Researcher: The target is a bacterial thiamine-binding protein domain-containing protein.

Target sequence: MKVIVDLCVVPIDVGVSVSKYVAECQKVLQDAGLEHQLHAYGTNIEGEWDDVFAAIKRCHERVHALGAPRITTTIKVGTRTDREQSMQDKIDSVTESRP

Starting minibinder: SDYFDVVSDRLTDLLEESDDPEPTVTIELDADGDNIKPGDILARIVVEDGSAFPIFRKAFGDAKNSYLVLYLYADGSVGAYVEDADGNRVYLN

A model of the two together, with the target as the first chain:
């Protein structure tokens, strides 16, 4: 099943900067070959369900390995059951609707 | 075993059963990996319109803002319940 997610991985008890944890997650997504786009509040990811969720699991493992004792993660998950739709198709749909 | 796979499988089932052609949910994961203990909530799956999903519709009817909660039993198995905005719970097996 094809999915589009918005991933926000938040390490807890790690000090003032989270940028190294976000960068590690971006590397995990890139190494997995997943289409992804970092934005101000998280990362949009597109792919097959099993591939996307396996990559999210690896993000947790890597963030813990970097020293985060606890993680709070929010994932907004969307799919489309009547036809396939990519992240670019969703963006294009909004853009086309603007006069 | 690995609770990520259990959460992933349960989410797939939820989304595939939806009457909405574009179903969306928000998942809140508060504990993971080696930090999970019996009694911990593994995931809260937040659904804005529960009436689009059979498990919420059967439990609450046309309830808005519903939750599917997955949690860890003492024996290591994963339990589930649904909860509405008023805190009413229906336990699933």
């Amino acid at each position: 099943m094809k999915v589009i997610v918005d991933l926000c991985v938040v390490p807890i008890d790690v000090g003032v900067s989270v940028s190294k944890y976000v960068a590690e997650c971006q590397k995990v997504l890139q190494d997995a070959g997943l289409e992804h786009q970092l934005h101000a509040y998280g990362t949009n990811i597109e792919g097959e369900w099993d591939d996307v969720f396996a990559a999210i699991k690896r993000c947790h493992e890597r963030v813990h390995a970097l020293g985060a004792p606890r993680i709070t993660t929010t994932i907004k998950v969307g799919t489309r059951t009547d036809r396939e739709q990519s992240m670019q198709d969703k963006i294009d749909s909004v853009t086309e609707s603007r006069p | 075993s690995d609770y990520f796979d259990v959460v992933s499988d349960r989410l797939t089932d939820l989304l595939e059963e939806s009457d909405d052609p574009e179903p969306t949910v928000t998942i809140e994961l508060d504990a993971d990996g080696d930090n999970i203990k019996p009694g911990d909530i593994l995931a809260r799956i937040v659904v804005e319109d529960g009436s689009a999903f059979p498990i919420f519709r059967k439990a609450f009817g046309d309830a808005k803002n519903s939750y599917l909660v997955l949690y860890l039993y003492a024996d290591g198995s994963v339990g589930a319940y649904v909860e509405d905005a008023d805190g009413n719970r229906v336990y699933l097996n």

Modeller: All the structures and outcomes here are computed predictions, and none has been checked by experiment.

Researcher: With the starting design as the reference, what does G to A at binder position 33, in a loop, do?

Modeller: It comes out ahead in the prediction and becomes the reference. Neither residue keeps steady contact with the target, and binder P21 loses its packing against target D82, so the contacts don't explain the gain. Alanine may help by making the loop less flexible.

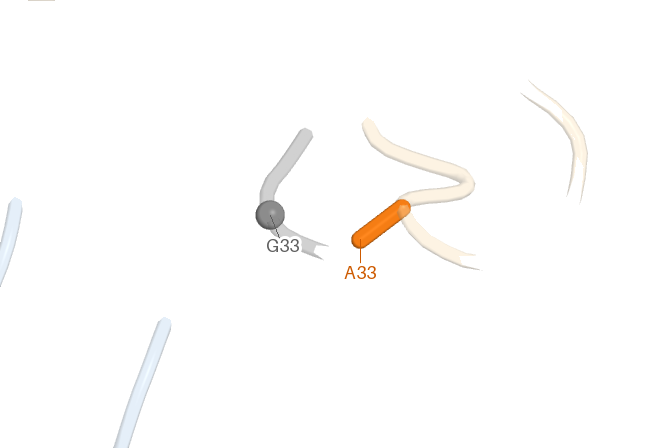
G to A at position 33, with no target residue near enough to draw; close-ups show old side chains in gray, new ones in orange and target residues in blue. The close-ups each come from a single predicted structure, whose polar contacts are dashed; only those that persist from model to model count as bonds in the text.

Researcher: What about V to A at position 25 with D to N at position 30, both in the binder's first strand?

Modeller: That mutant falls far behind, with no reliable placement on the target. In the reference, binder V25 forms a backbone hydrogen bond with target V77, and binder D30 forms a salt bridge with target R70. Asparagine removes that negative charge, though either mutation could contribute.

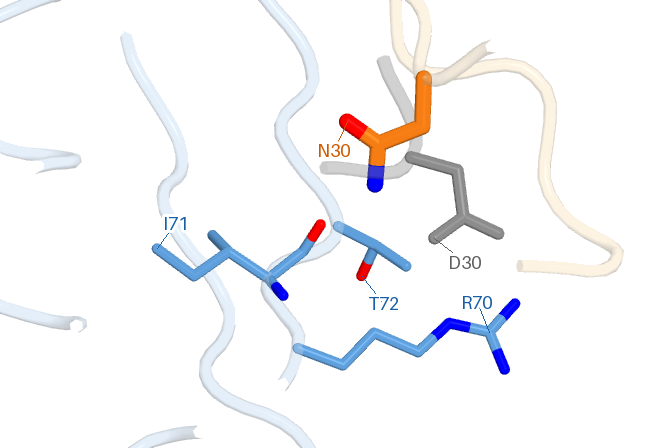
D to N at position 30, overlaid on the reference pose, with target R70, I71 and T72.

Researcher: And T to K at position 12, in the first helix, with V to A at position 25?

Modeller: This pair also comes out far behind. Binder T12 only grazes target M1 and W49, and the mutant's position is too uncertain to say what lysine does. Both pairs share A25, but neither isolates its effect.

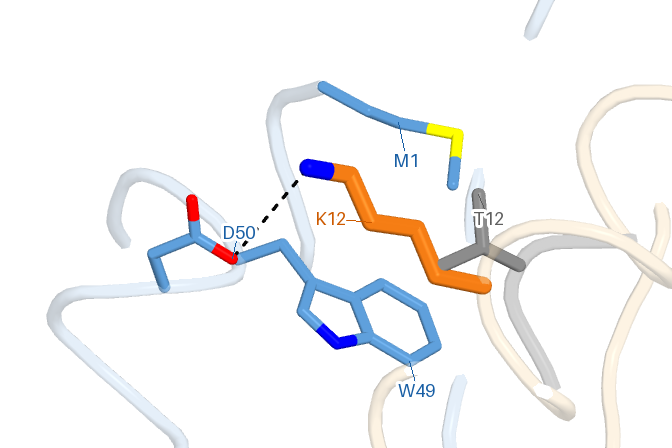
T to K at position 12, with target M1, W49 and D50.

Researcher: How does L to V at position 11 fare with P to S at position 21?

Modeller: The prediction puts it far behind, without a dependable complex. Binder L11 rests against target W49 and F53 from the helix, while the loop residue P21 makes a backbone hydrogen bond with target T81. Valine suits helices less well and serine loosens loops, so either could be responsible.

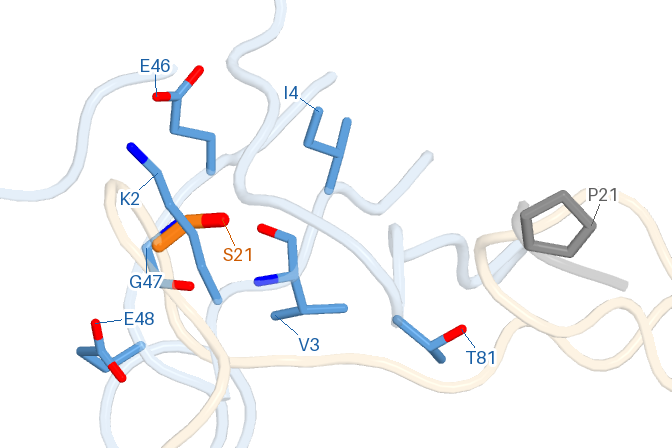
P to S at position 21, overlaid on the reference pose, with target K2, V3, I4, E46, G47, E48 and T81.

Researcher: What happens with D to S at position 32, in the first strand?

Modeller: It lands far behind, and no clear binding arrangement emerges. Binder D32 only brushes target P69 and R70, which hardly explains so large a drop. Its negative charge may matter near the arginine.

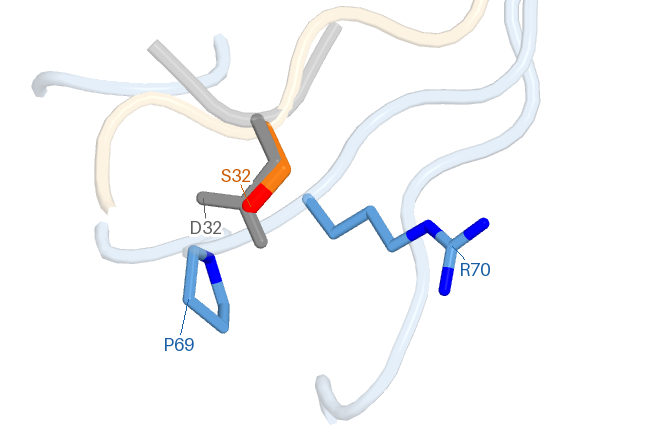
D to S at position 32, with target P69 and R70.

Researcher: And D to N at position 30 by itself?

Modeller: It comes out far behind, with no trustworthy placement. Asparagine is about the size of aspartate but cannot form the salt bridge to target R70, suggesting that this reference depends on that charge pair.

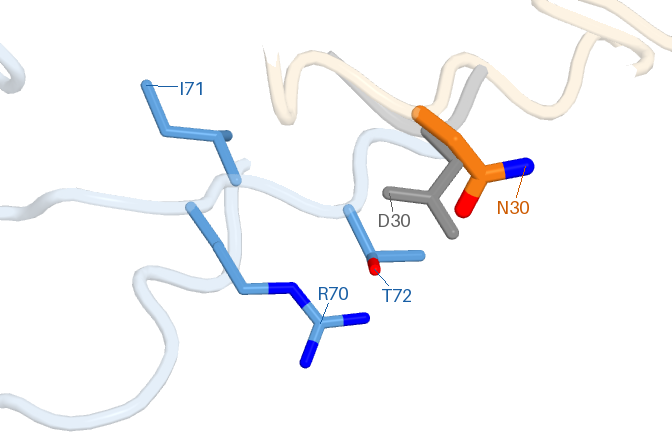
D to N at position 30, with target R70, I71 and T72.

Researcher: In the same strand, what about E to L at position 28 with L to Q at position 29?

Modeller: That mutant trails far behind, and its contacts are uncertain. Binder E28 lightly touches target T73, while binder L29 packs against it and pairs with its backbone. Swapping the polar and nonpolar character of these neighbours may suit neither face of the strand.

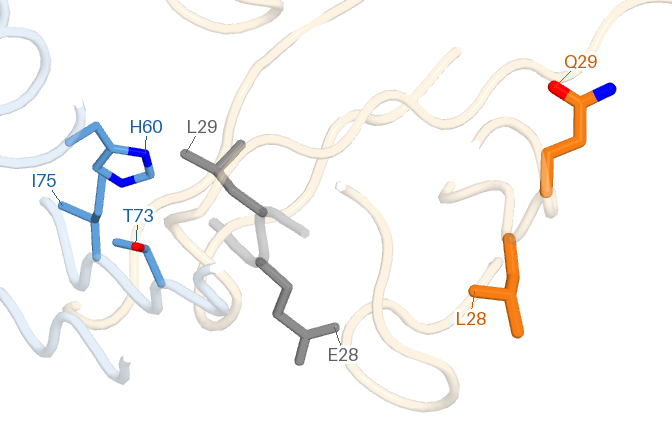
L to Q at position 29 and E to L at position 28, overlaid on the reference pose, with target H60, T73 and I75.

Researcher: What does T to K at position 12 do alongside D to N at position 30?

Modeller: Together they come out far ahead in the prediction, and both join A33 in the reference. Where threonine made only glancing contact, binder K12 lies against target M1 and W49 and forms a salt bridge with target D50. Binder N30 gives up the bridge to target R70 and just grazes I71. Binder L15 also gains packing with target V77, and binder A31 with target H60 and I71.

Since N30 alone falls far behind, lysine makes the difference in that setting, perhaps by supplying a replacement anchor. Yet K12 paired with A25 also falls far behind, so its benefit depends on the surrounding sequence.

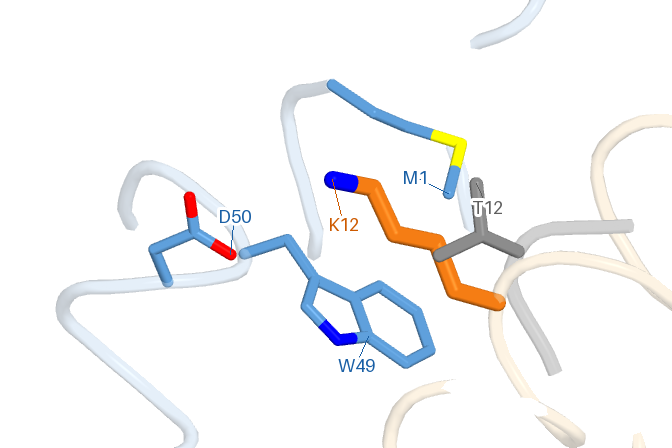
T to K at position 12, with target M1, W49 and D50.

Researcher: How about F to W at position 4 with I to M at position 27?

Modeller: The pair drops far behind the new reference and has no convincing fit. From the helix, binder F4 nestles against target F53, I56, K57 and H60. From the strand, binder I27 packs against target I75 and pairs with its backbone. Tryptophan may be too bulky, or methionine too flexible.

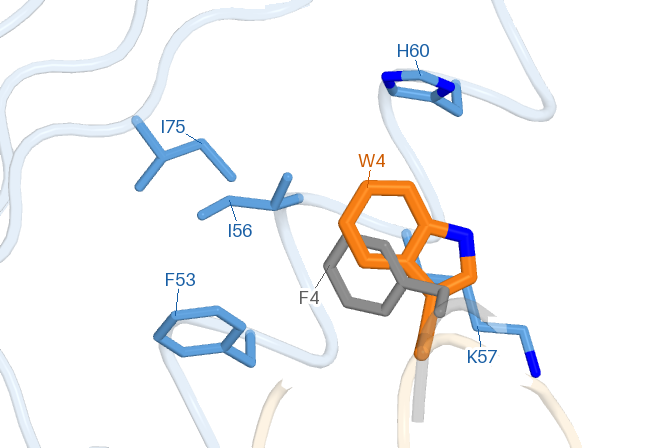
F to W at position 4, with target F53, I56, K57, H60 and I75.

Researcher: What does L to F at position 11 do?

Modeller: It comes out far behind. Phenylalanine keeps leucine's contacts with target W49 and F53 and also reaches V77. However, binder K12, L15 and I27 lose their packing against target M1, T79 and I75, respectively. The larger ring seems to gain its contact by displacing other parts of the interface.

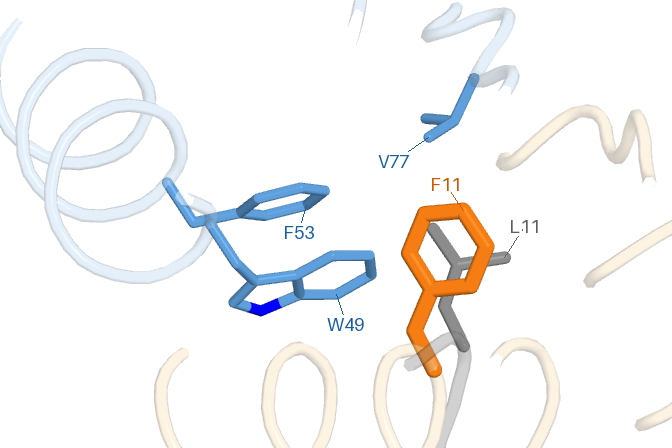
L to F at position 11, with target W49, F53 and V77.

Researcher: And L to G at position 11 with E to R at position 22, in the loop after the helix?

Modeller: This mutant is far behind too, with no settled position on the target. Glycine removes the side chain that meets target W49 and F53, and may weaken the helix. Binder E22 only skims target T79 and T81, but reversing its charge could also matter.

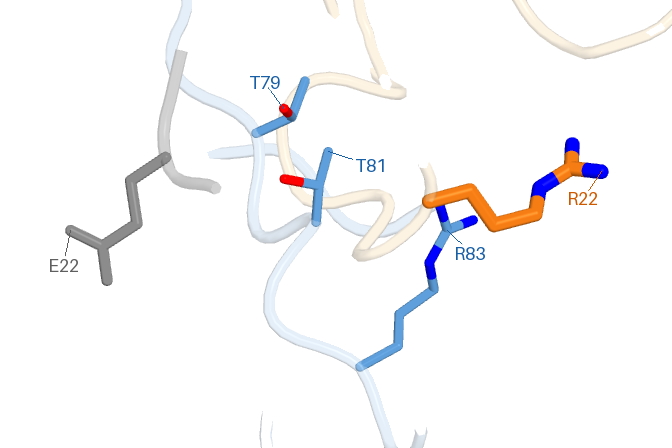
E to R at position 22, overlaid on the reference pose, with target T79, T81 and R83.

Researcher: What about D to Y at position 2, in the helix, with A to T at position 31, in the strand?

Modeller: The prediction places them far behind. Binder D2 has a salt bridge with target K57, whereas tyrosine finds no lasting contact. Binder T31 keeps alanine's packing with target H60 and its backbone hydrogen bonds to H64 and I71, but stops packing against I71. Binder F4 also loses target H60, and binder P21 its hydrogen bond to target T81. The two mutations' effects cannot be separated.

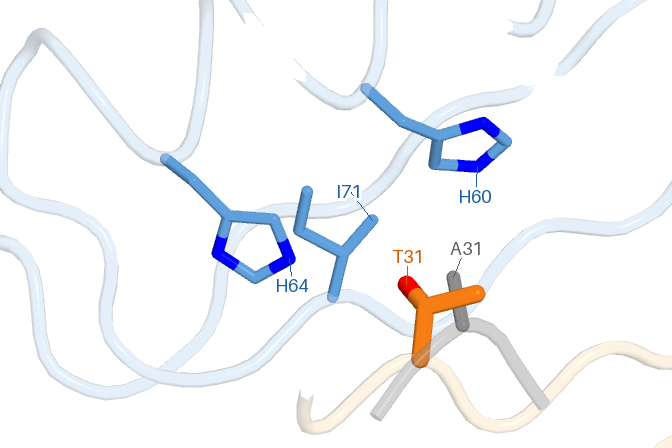
A to T at position 31, with target H60, H64 and I71.

Researcher: How does L to E at position 11 fare with V to E at position 25?

Modeller: It falls far behind, without a credible complex. Glutamate at 11 would put a charge against the aromatic target residues W49 and F53, which is probably costly. Glutamate also favors strands less than valine does, and might disturb the backbone pairing with target V77.

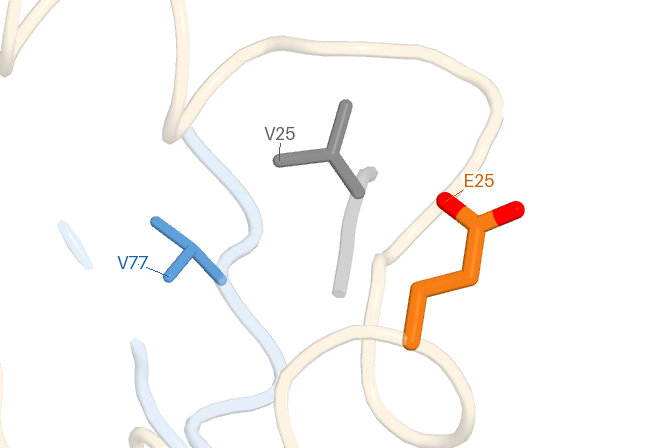
V to E at position 25, overlaid on the reference pose, with target V77.

Researcher: And V to A at position 25 with Y to Q at position 73, in the binder's third strand?

Modeller: This pair comes out ahead, and both mutations enter the reference. Binder A25 keeps the backbone hydrogen bond to target V77, and neither residue at binder position 73 has a steady target contact. Binder E28 gains packing with target T72, while binder A31 loses its packing with target I71. That exchange doesn't clearly explain the gain, but A25 is evidently tolerated here.

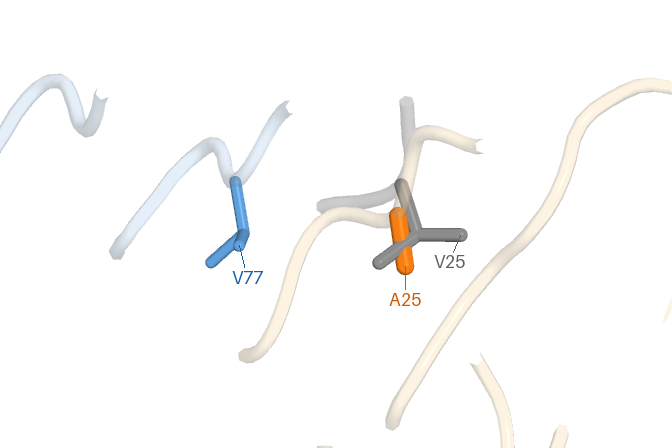
V to A at position 25, with target V77.

Researcher: What happens with P to Q at position 23, in the loop before the first strand?

Modeller: It comes out behind. Glutamine keeps the backbone pairing with target T79, but loses proline's packing and additional hydrogen bond there, and binder E28 no longer packs against target T72. Binder E22 gains a salt bridge with target K90, and binder T24 and I27 gain packing with target K76 and V77, respectively. These apparently don't compensate, perhaps because proline's ring holds the loop in shape.

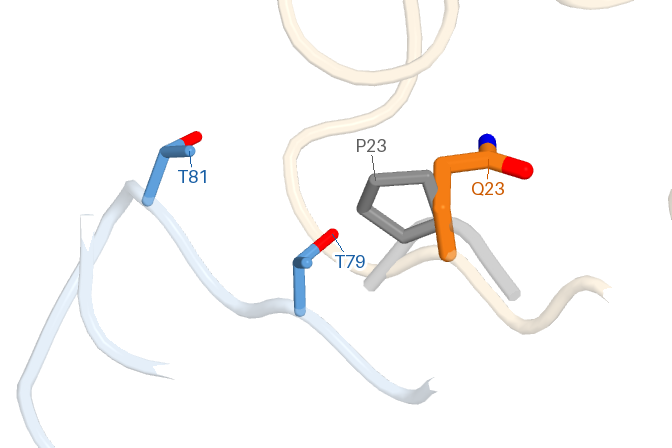
P to Q at position 23, with target T79 and T81.

Researcher: What about L to D at position 11 with E to Y at position 22?

Modeller: That mutant ends up far behind and cannot be placed reliably. Aspartate is a poor helix former and would bring charge to target W49 and F53. In this reference, binder E22 lies against target R80 and forms a salt bridge that tyrosine cannot make. Either change could account for the drop.

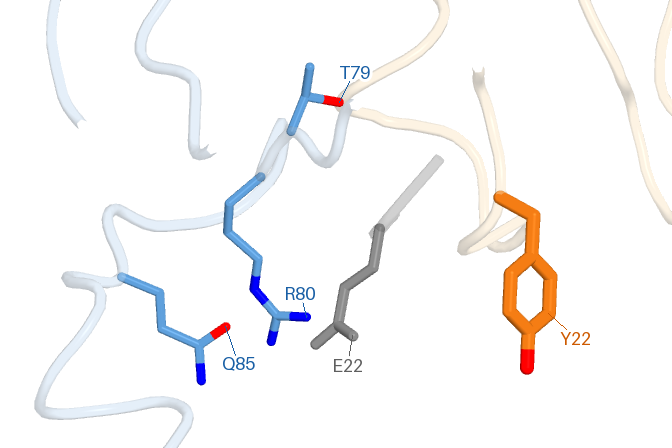
E to Y at position 22, overlaid on the reference pose, with target T79, R80 and Q85.

Researcher: And L to A at position 11 with L to F at position 29?

Modeller: The prediction puts this pair ahead, making it the reference. Binder A11 still meets target W49 but no longer F53. Binder F29 keeps the backbone bond to target T73, while its side chain packs against H60 instead of T73. Binder I27 shifts its packing from target I75 to F53, and binder E28 loses target T72. A smaller helix residue and a larger strand residue may let the interface repack, though neither can be credited alone.

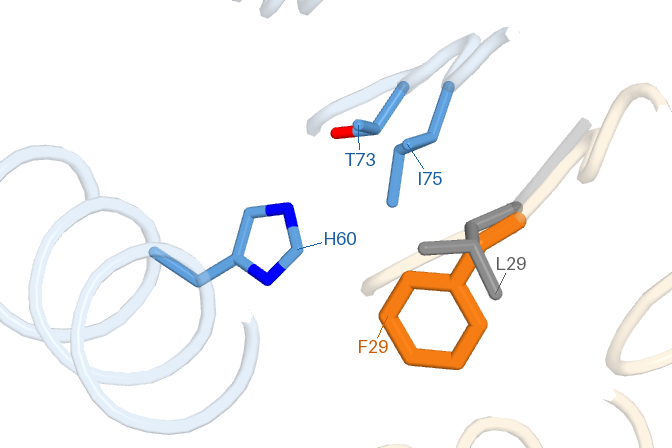
L to F at position 29, with target H60, T73 and I75.

Researcher: Which design is best overall?

Modeller: That latest reference, which comes out far ahead of the start and has a confidently predicted interface. It carries A11, K12, A25, F29, N30, A33 and Q73.

Its sequence: SDYFDVVSDRAKDLLEESDDPEPTATIEFNADADNIKPGDILARIVVEDGSAFPIFRKAFGDAKNSYLVLYLQADGSVGAYVEDADGNRVYLN

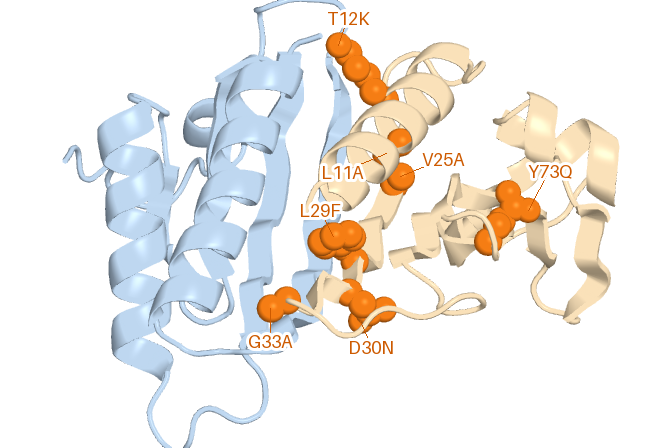
The whole final complex, with the target in pale blue, the binder in pale orange and side chains that differ from the start as orange spheres.

Researcher: What does this target want from a binder?

Modeller: The predictions favor a strand that pairs with the target's strand, beside a helix that covers its nonpolar surface. Binder positions 23, 25, 27, 29, 31 and 33 make backbone hydrogen bonds with target T79, V77, I75, T73, I71 and P69, respectively. The favored design has proline at 23, alanine at 25, 31 and 33, and larger hydrophobic side chains at 27 and 29, facing target F53 and H60.

On the helix, binder F4 sits among target F53, I56, K57, H60 and I75. Binder A11 and L15 give target W49 nonpolar partners, and binder S8 hydrogen bonds to it. Complementary charges surround this core: binder D5 with target K57, binder K12 with target D50, and binder E22 with target R80.

The predictions disfavor phenylalanine at binder position 11, glutamine at 23, serine at 32, and asparagine at 30 without K12. Glycine, valine or an acid at 11 also looks unfavorable, although each appears only alongside another mutation.